Researcher: The target is a DUF374 domain-containing protein from Campylobacterota: MKHFFRTVAKVILPPLLYVLMRIIWFSTSKKFHFISLVGEEQHVCVCWHGELFMSPQAYRKIHKTRPASAIISSHFDGSLIAGTLKLFHIRPLRGSTKKGARQVLLQAFKSIKAGEEVLITPDGPRGPRHSMSDGAVGIALKSGLPIFIMNFTAENYWQLKSWDRFVIPKPFSKVDFYLQSVSLEGMDFEEAKAYLSERMLEHTII

The starting design is a 77-residue minibinder: MSISIEAWDVLFDIAEESEPLADEALYAANPEDFQEEHPGASQDDVVRHALRLIRDNPDGADEEFVRRHGARLEALL

Here is the predicted structure of the unmutated complex.
Amino acid sequence: MKHFFRTVAKVILPPLLYVLMRIIWFSTSKKFHFISLVGEEQHVCVCWHGELFMSPQAYRKIHKTRPASAIISSHFDGSLIAGTLKLFHIRPLRGSTKKGARQVLLQAFKSIKAGEEVLITPDGPRGPRHSMSDGAVGIALKSGLPIFIMNFTAENYWQLKSWDRFVIPKPFSKVDFYLQSVSLEGMDFEEAKAYLSERMLEHTII
Amino acid sequence: MSISIEAWDVLFDIAEESEPLADEALYAANPEDFQEEHPGASQDDVVRHALRLIRDNPDGADEEFVRRHGARLEALL
Repeated sequence: MKHFFRTVAKVILPPLLYVLMRIIWFSTSKKFHFISLVGEEQHVCVCWHGELFMSPQAYRKIHKTRPASAIISSHFDGSLIAGTLKLFHIRPLRGSTKKGARQVLLQAFKSIKAGEEVLITPDGPRGPRHSMSDGAVGIALKSGLPIFIMNFTAENYWQLKSWDRFVIPKPFSKVDFYLQSVSLEGMDFEEAKAYLSERMLEHTII
Repeated sequence: MSISIEAWDVLFDIAEESEPLADEALYAANPEDFQEEHPGASQDDVVRHALRLIRDNPDGADEEFVRRHGARLEALL
């Protein structure tokens, strides 16, 4: 019985979440702050896991048709997010086991080499919130690509009590997106982790 | 513990180039996973583990593979 409900939920809930996301997107007043010049070249794209309600929508507003994939958890909440991202034409990269989750980094790098942009949440899939995983930083450094950081704040919002403090802007709220392109060139692991963490925390809901 | 980007890069290349060794290489590249079974491990312990991995598994690492990545790993010791 419980497995049946979870299976049905995995099919039904993503379209419902997608519709909710689109309703709130169209109801909010959005302002885009380009902190730096974001060129047309390929990027590795990042946002916090708690920003996934709005950041993929902002991504598709900026890059309507670019080939893109995203690293997604294999857990139930990851299945919901994966199904929802498919509706934004963002291909989910998932592993079904602990071994498969480690190998998702290989999938991400292969997608990068194929010319896709990859959306990574450095604190996901299991946190802690606002942490900077070695895998995320490693892929970013190894790619040699600039990093497209997508953060937002909202005038009014719901914030869930989940590990990621997931943010849902309230309808008709003002939402400010903060977009920047940064380079990790010449940095070692610890420098890149600190730099990217600092940049990603400047303009996000705490 | 943390490992250098050079160590991480070699382990990732091993994982990318050798399917049989991929999971073990990625495991060694993840300090949290590695130290769970090797408390107090250093980067040198990770590098030596990787050297054993490629040298002891000829089905996943042929002579050229071992020569190329082995040299990279030995440079980190």

Where do they meet?

Modeller: The site is mostly helical, with target residues L105, L106, F109, I139, L141 and F189 offering hydrophobic surface and K98, K99, R102 and K142 supplying positive charge. Binder helix 1 lays I5, W8 and F12 along the hydrophobic part, while acidic residues on helices 1 to 3 pair with the charges. Every structure and binding outcome here is predicted from a modelled interface, not measured.

Researcher: What does L26F do in binder helix 2?

Modeller: Computed binding goes down sharply. The leucine rests against target R102, Q103 and L106, whereas the variant has no reliable pose. A rigid ring may be too bulky there. The starting design remains the reference, the best so far.

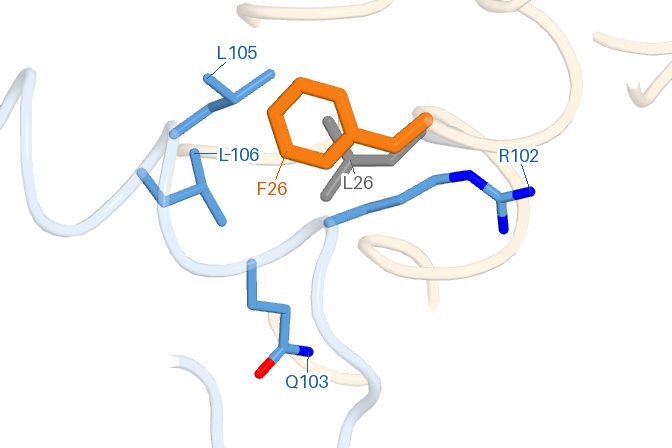
Binder L26F is shown near target R102, Q103 and L106, with the old side chain gray, the new one orange and target residues blue. These views use one predicted model apiece and draw its polar contacts as dashes; the discussion ignores those that don't recur across predictions.

Researcher: And E16L, in helix 1?

Modeller: Computed binding goes up, making this the reference. The glutamate touches target F109 and forms a salt bridge with K113. Leucine gives up that bridge, keeps F109 and adds L106, suggesting that hydrophobic coverage is worth more here than the charge pair.

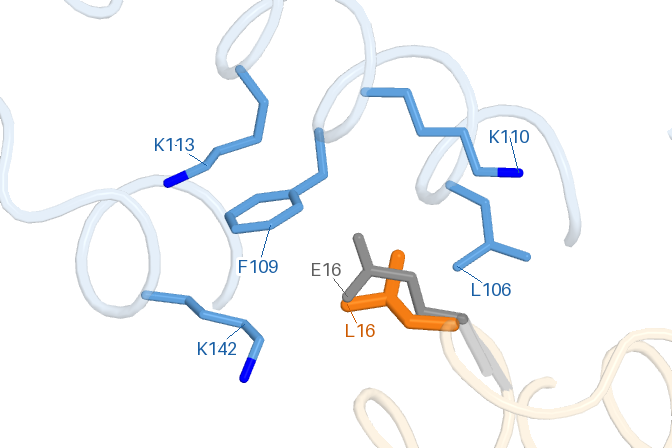
Binder E16L is shown with target L106, F109 and K113.

Researcher: What about L16F with E32Q in helix 3?

Modeller: That pair sends computed binding far down. Binder L16 covers target L106 and F109, while E32 only grazes target R126. The variant cannot be placed confidently, and this pairing alone cannot show which replacement is responsible.

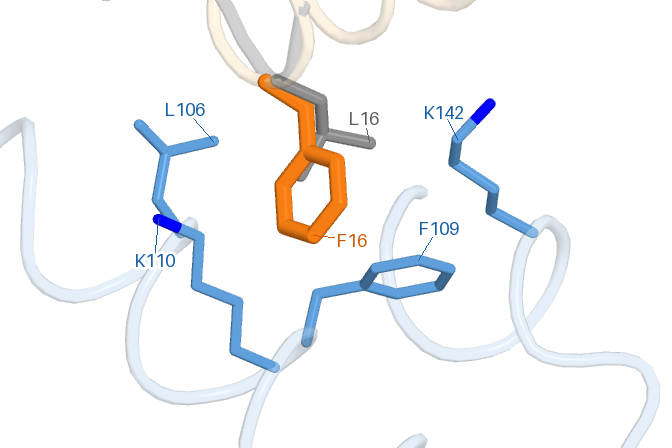
Binder L16F is overlaid on the earlier pose beside target L106 and F109.

Researcher: How does D23W fare in helix 2?

Modeller: Computed binding drops steeply. Tryptophan still meets target K99 but cannot make the aspartate's salt bridge with R102. Binder D33 gains packing against that arginine, apparently too little to make up for the lost charge pair.

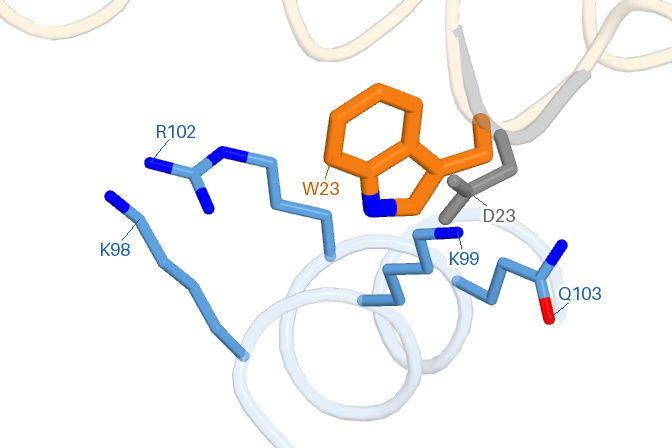
Binder D23W is shown with target K99 and R102.

Researcher: Suppose S2R, A15Y and D33W come together?

Modeller: Computed binding goes down a long way, with no dependable pose. In the reference, binder loop residue S2 brushes target E190, A15 in helix 1 sits against target L106, and D33 in helix 3 pairs with target K98 and R102. Crowding at 15 or lost charge at 33 could matter, but neither is isolated.

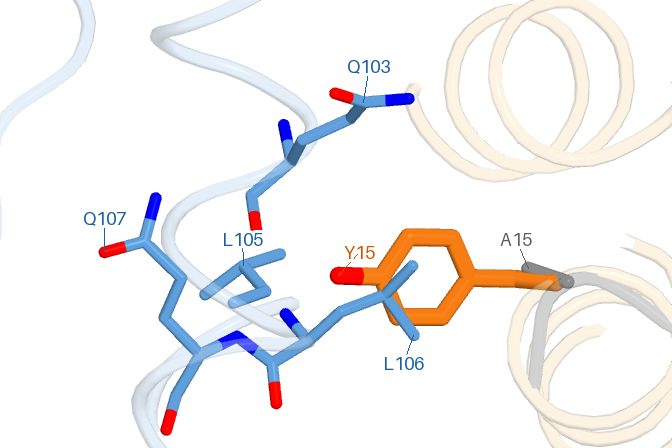
Binder A15Y is overlaid on the earlier pose near target Q103 and L106.

Researcher: What happens with I5Y, Y27F and P31L, one in each of those helices?

Modeller: Computed binding goes down, and the binder shifts. Y5 retains target L141 and F189, adding G138 and a hydrogen bond to the K142 backbone. Binder M1 also gains contacts. However, neither F27 nor L31 holds a steady contact, and target R102 loses its packing with binder positions 26 and 27 and its bridge to D23. Those losses may outweigh the gains.

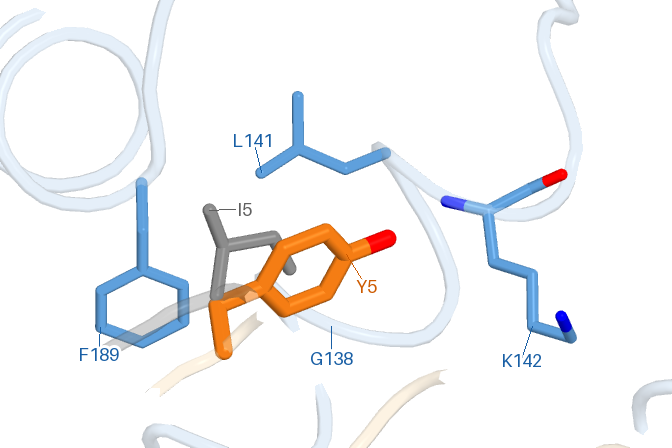
Binder I5Y is shown with target G138, L141, K142 and F189.

Researcher: And S2E, D23N and P31V?

Modeller: There is a large fall in computed binding, and no trustworthy pose. Binder S2 and P31 hardly reach the target in the reference, whereas D23 pairs with target R102. Neutral asparagine cannot form that salt bridge, which fits the D23W result, although the other replacements may contribute.

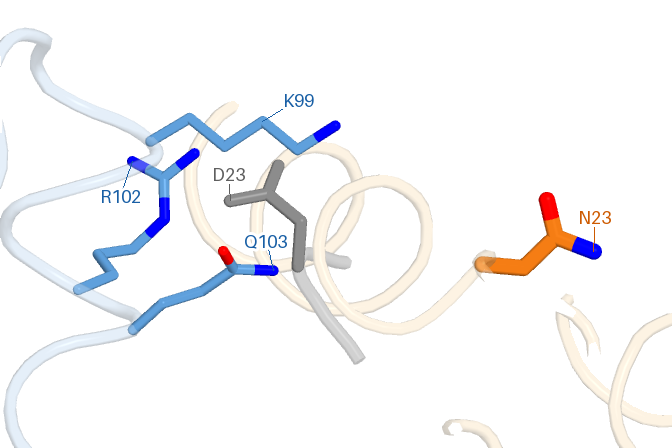
Binder D23N is overlaid on the earlier pose beside target K99 and R102.

Researcher: What do A22L and L26W do in helix 2?

Modeller: They take computed binding far down. Binder A22 lies at the fringe of target Q103 and L106, and L26 fits against R102 and L106. With both enlarged, the model finds no convincing placement. Limited room would explain both this and L26F.

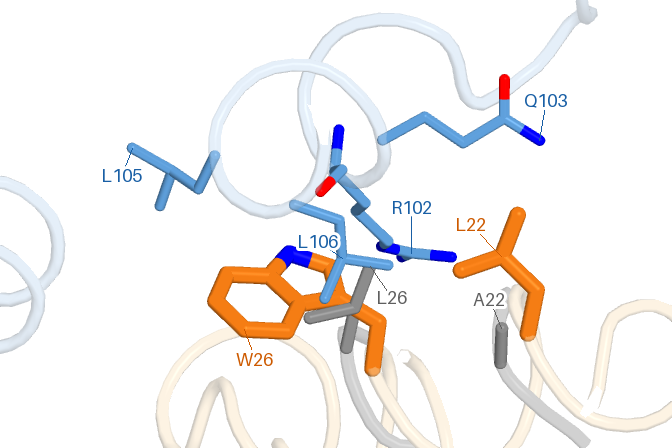
Binder L26W and A22L are shown with target R102, Q103 and L106.

Researcher: How about D9S in helix 1 with D33E?

Modeller: Computed binding rises, and both replacements enter the reference. Serine exchanges a salt bridge with target K142 for a hydrogen bond, while the longer glutamate preserves the bridges to target K98 and R102. These contacts don't explain the gain or show which replacement provides it.

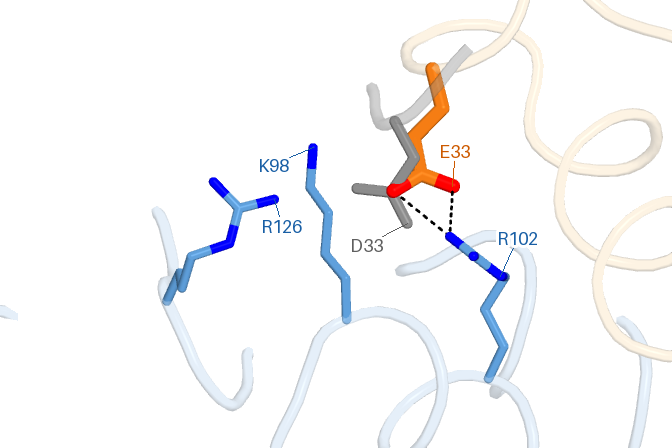
Binder D33E is shown with target K98, R102 and R126.

Researcher: What of S2N and S4V, in the binder's opening loop?

Modeller: Computed binding falls markedly. Both serines only skim the target. N2 now brushes target D188 instead of E190, and V4 has no lasting contact. Binder E32 also comes near target D134, where like charges could repel, but the contacts hardly account for so large a drop.

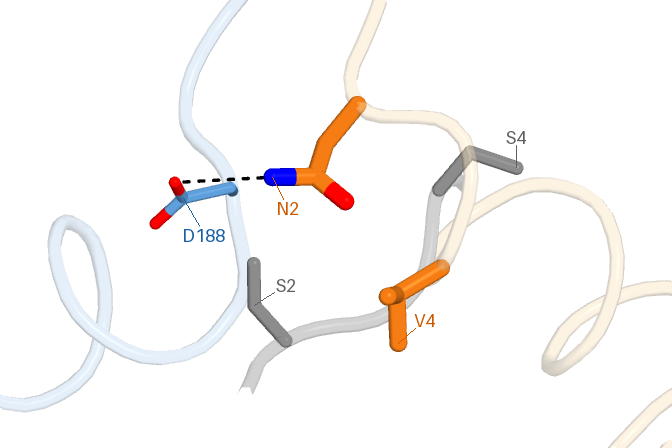
Binder S2N and S4V are shown near target D188, with the old binder overlaid on the new pose.

Researcher: And I5Y with F12W, both in helix 1?

Modeller: Down goes computed binding, by a wide margin. Y5 keeps target L141 and F189 but loses the packing and backbone hydrogen bond with D188. W12 keeps target L105 and F109 but loses L106, I139 and K142. Binder W8, A15 and L16 shed contacts too, suggesting that the helix sits less snugly.

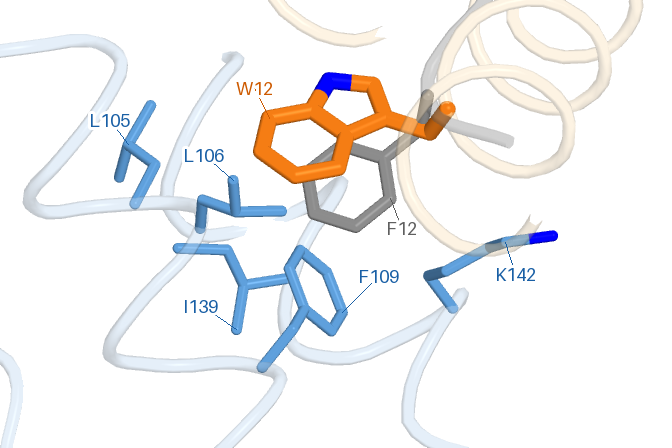
Binder F12W is shown with target L105, L106, F109, I139 and K142.

Researcher: What does F12W do alone?

Modeller: It is enough to send computed binding far down. Tryptophan retains most of the phenylalanine's partners but trades target L106 for G138. Binder A15 and L16 also lose L106, and I5 loses target F189. The larger ring seems to disturb its neighbours' packing.

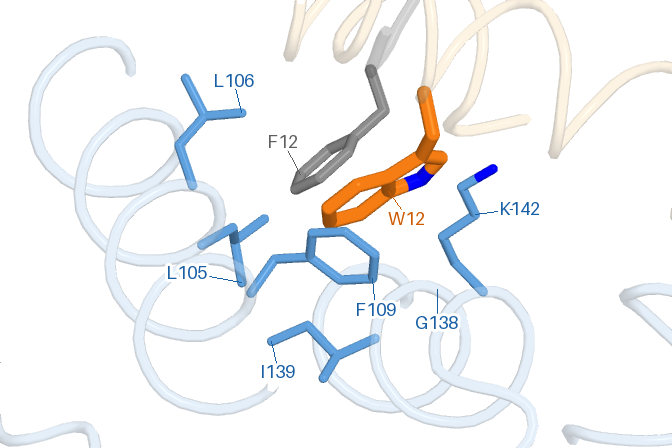
Binder F12W is shown with target L106, F109, G138 and I139.

Researcher: And L16F by itself?

Modeller: Computed binding goes down heavily. Leucine in the reference contacts target L106, F109 and K110. Phenylalanine keeps F109, reaches K142 and S143, and makes a backbone hydrogen bond to K113. The pose shifts, separating binder I5 from target L141, W8 from K142 and F12 from L106. The new contacts appear to cost the helix its original fit.

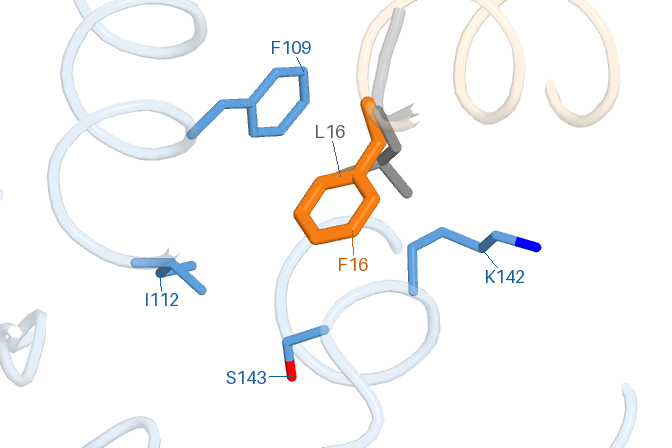
Binder L16F is shown near target F109, K142 and S143, with the old binder overlaid on the new pose.

Researcher: What comes of I5F, Y27M and E33D?

Modeller: Computed binding goes up, and this variant becomes the reference. F5 keeps target L141, F189 and the backbone hydrogen bond to D188, while packing against K142 in place of D188. Flexible methionine lies along target R102 as tyrosine does, and the restored D33 still bridges target K98 and R102. The ring at 5 may fill its space better, but its effect is not isolated.

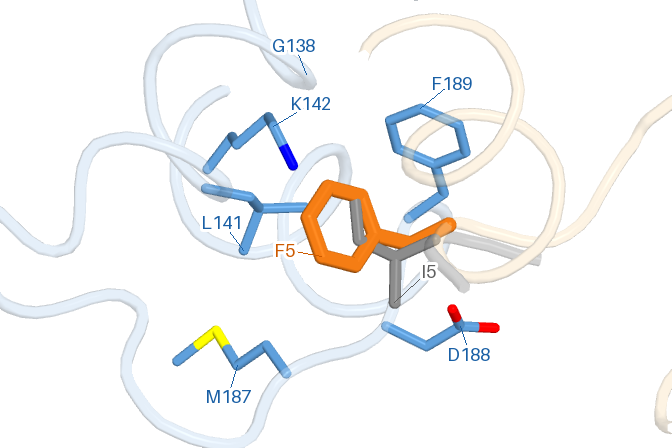
Binder I5F is shown with target L141, K142, D188 and F189.

Researcher: How does W8I fare in helix 1?

Modeller: Computed binding drops greatly, leaving no reliable pose. Tryptophan spans target G138, I139, K142 and F189. Glycine leaves room for a broad ring, and the smaller, branched isoleucine probably cannot cover that surface.

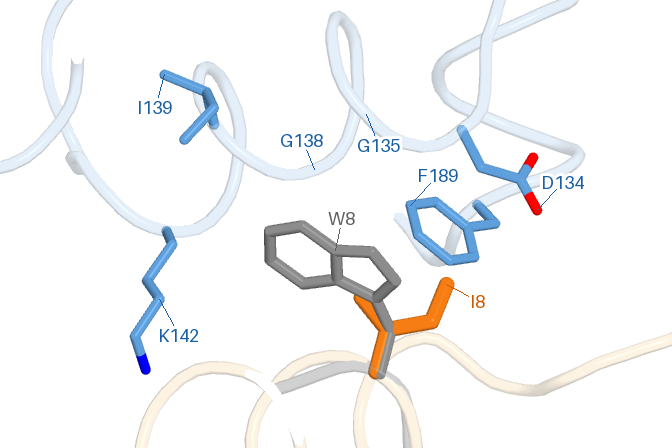
Binder W8I is overlaid on the earlier pose near target G138, I139, K142 and F189.

Researcher: Which design is best overall?

Modeller: The one carrying I5F, D9S, E16L and Y27M relative to the start: MSISFEAWSVLFDIALESEPLADEALMAANPEDFQEEHPGASQDDVVRHALRLIRDNPDGADEEFVRRHGARLEALL

Its computed binding is far above the starting design's, and its interface is confidently predicted. Binder E36 also pairs with target K98, though binder E6 sits near the like-charged target D188.

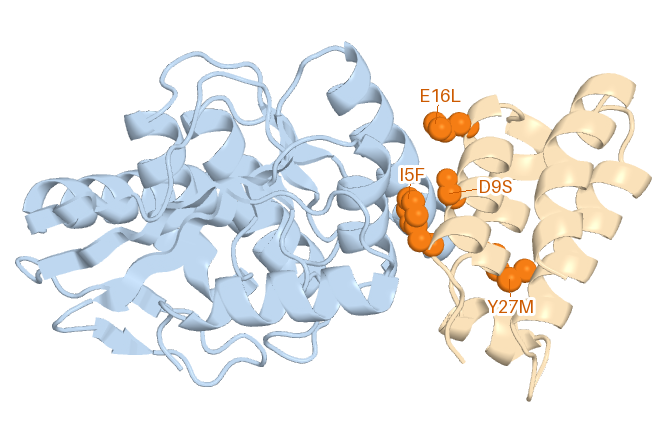
The final complex is shown with the target pale blue, the binder pale orange and side chains that differ from the start as orange spheres.

Researcher: So what does this target want from a binder?

Modeller: The predictions favor a closely fitted hydrophobic face on binder helix 1: F5 against target L141 and F189, W8 over G138 and I139, and F12, a small A15 and L16 around L106. They favor leucine at binder 26 and acids at 23 and 33 facing target R102, with 33 also reaching K98. Both aspartate and glutamate make those bridges at 33. Polar S9 and acidic D13 suit target K142, and M27 suits R102, although F5, S9 and M27 are supported only in combinations.

The predictions argue against enlarging binder F12, L16 or L26, shrinking W8, or removing the charge of D23. Even the opening loop deserves caution, since replacing its serines together lowers computed binding sharply despite their scant contact with the target.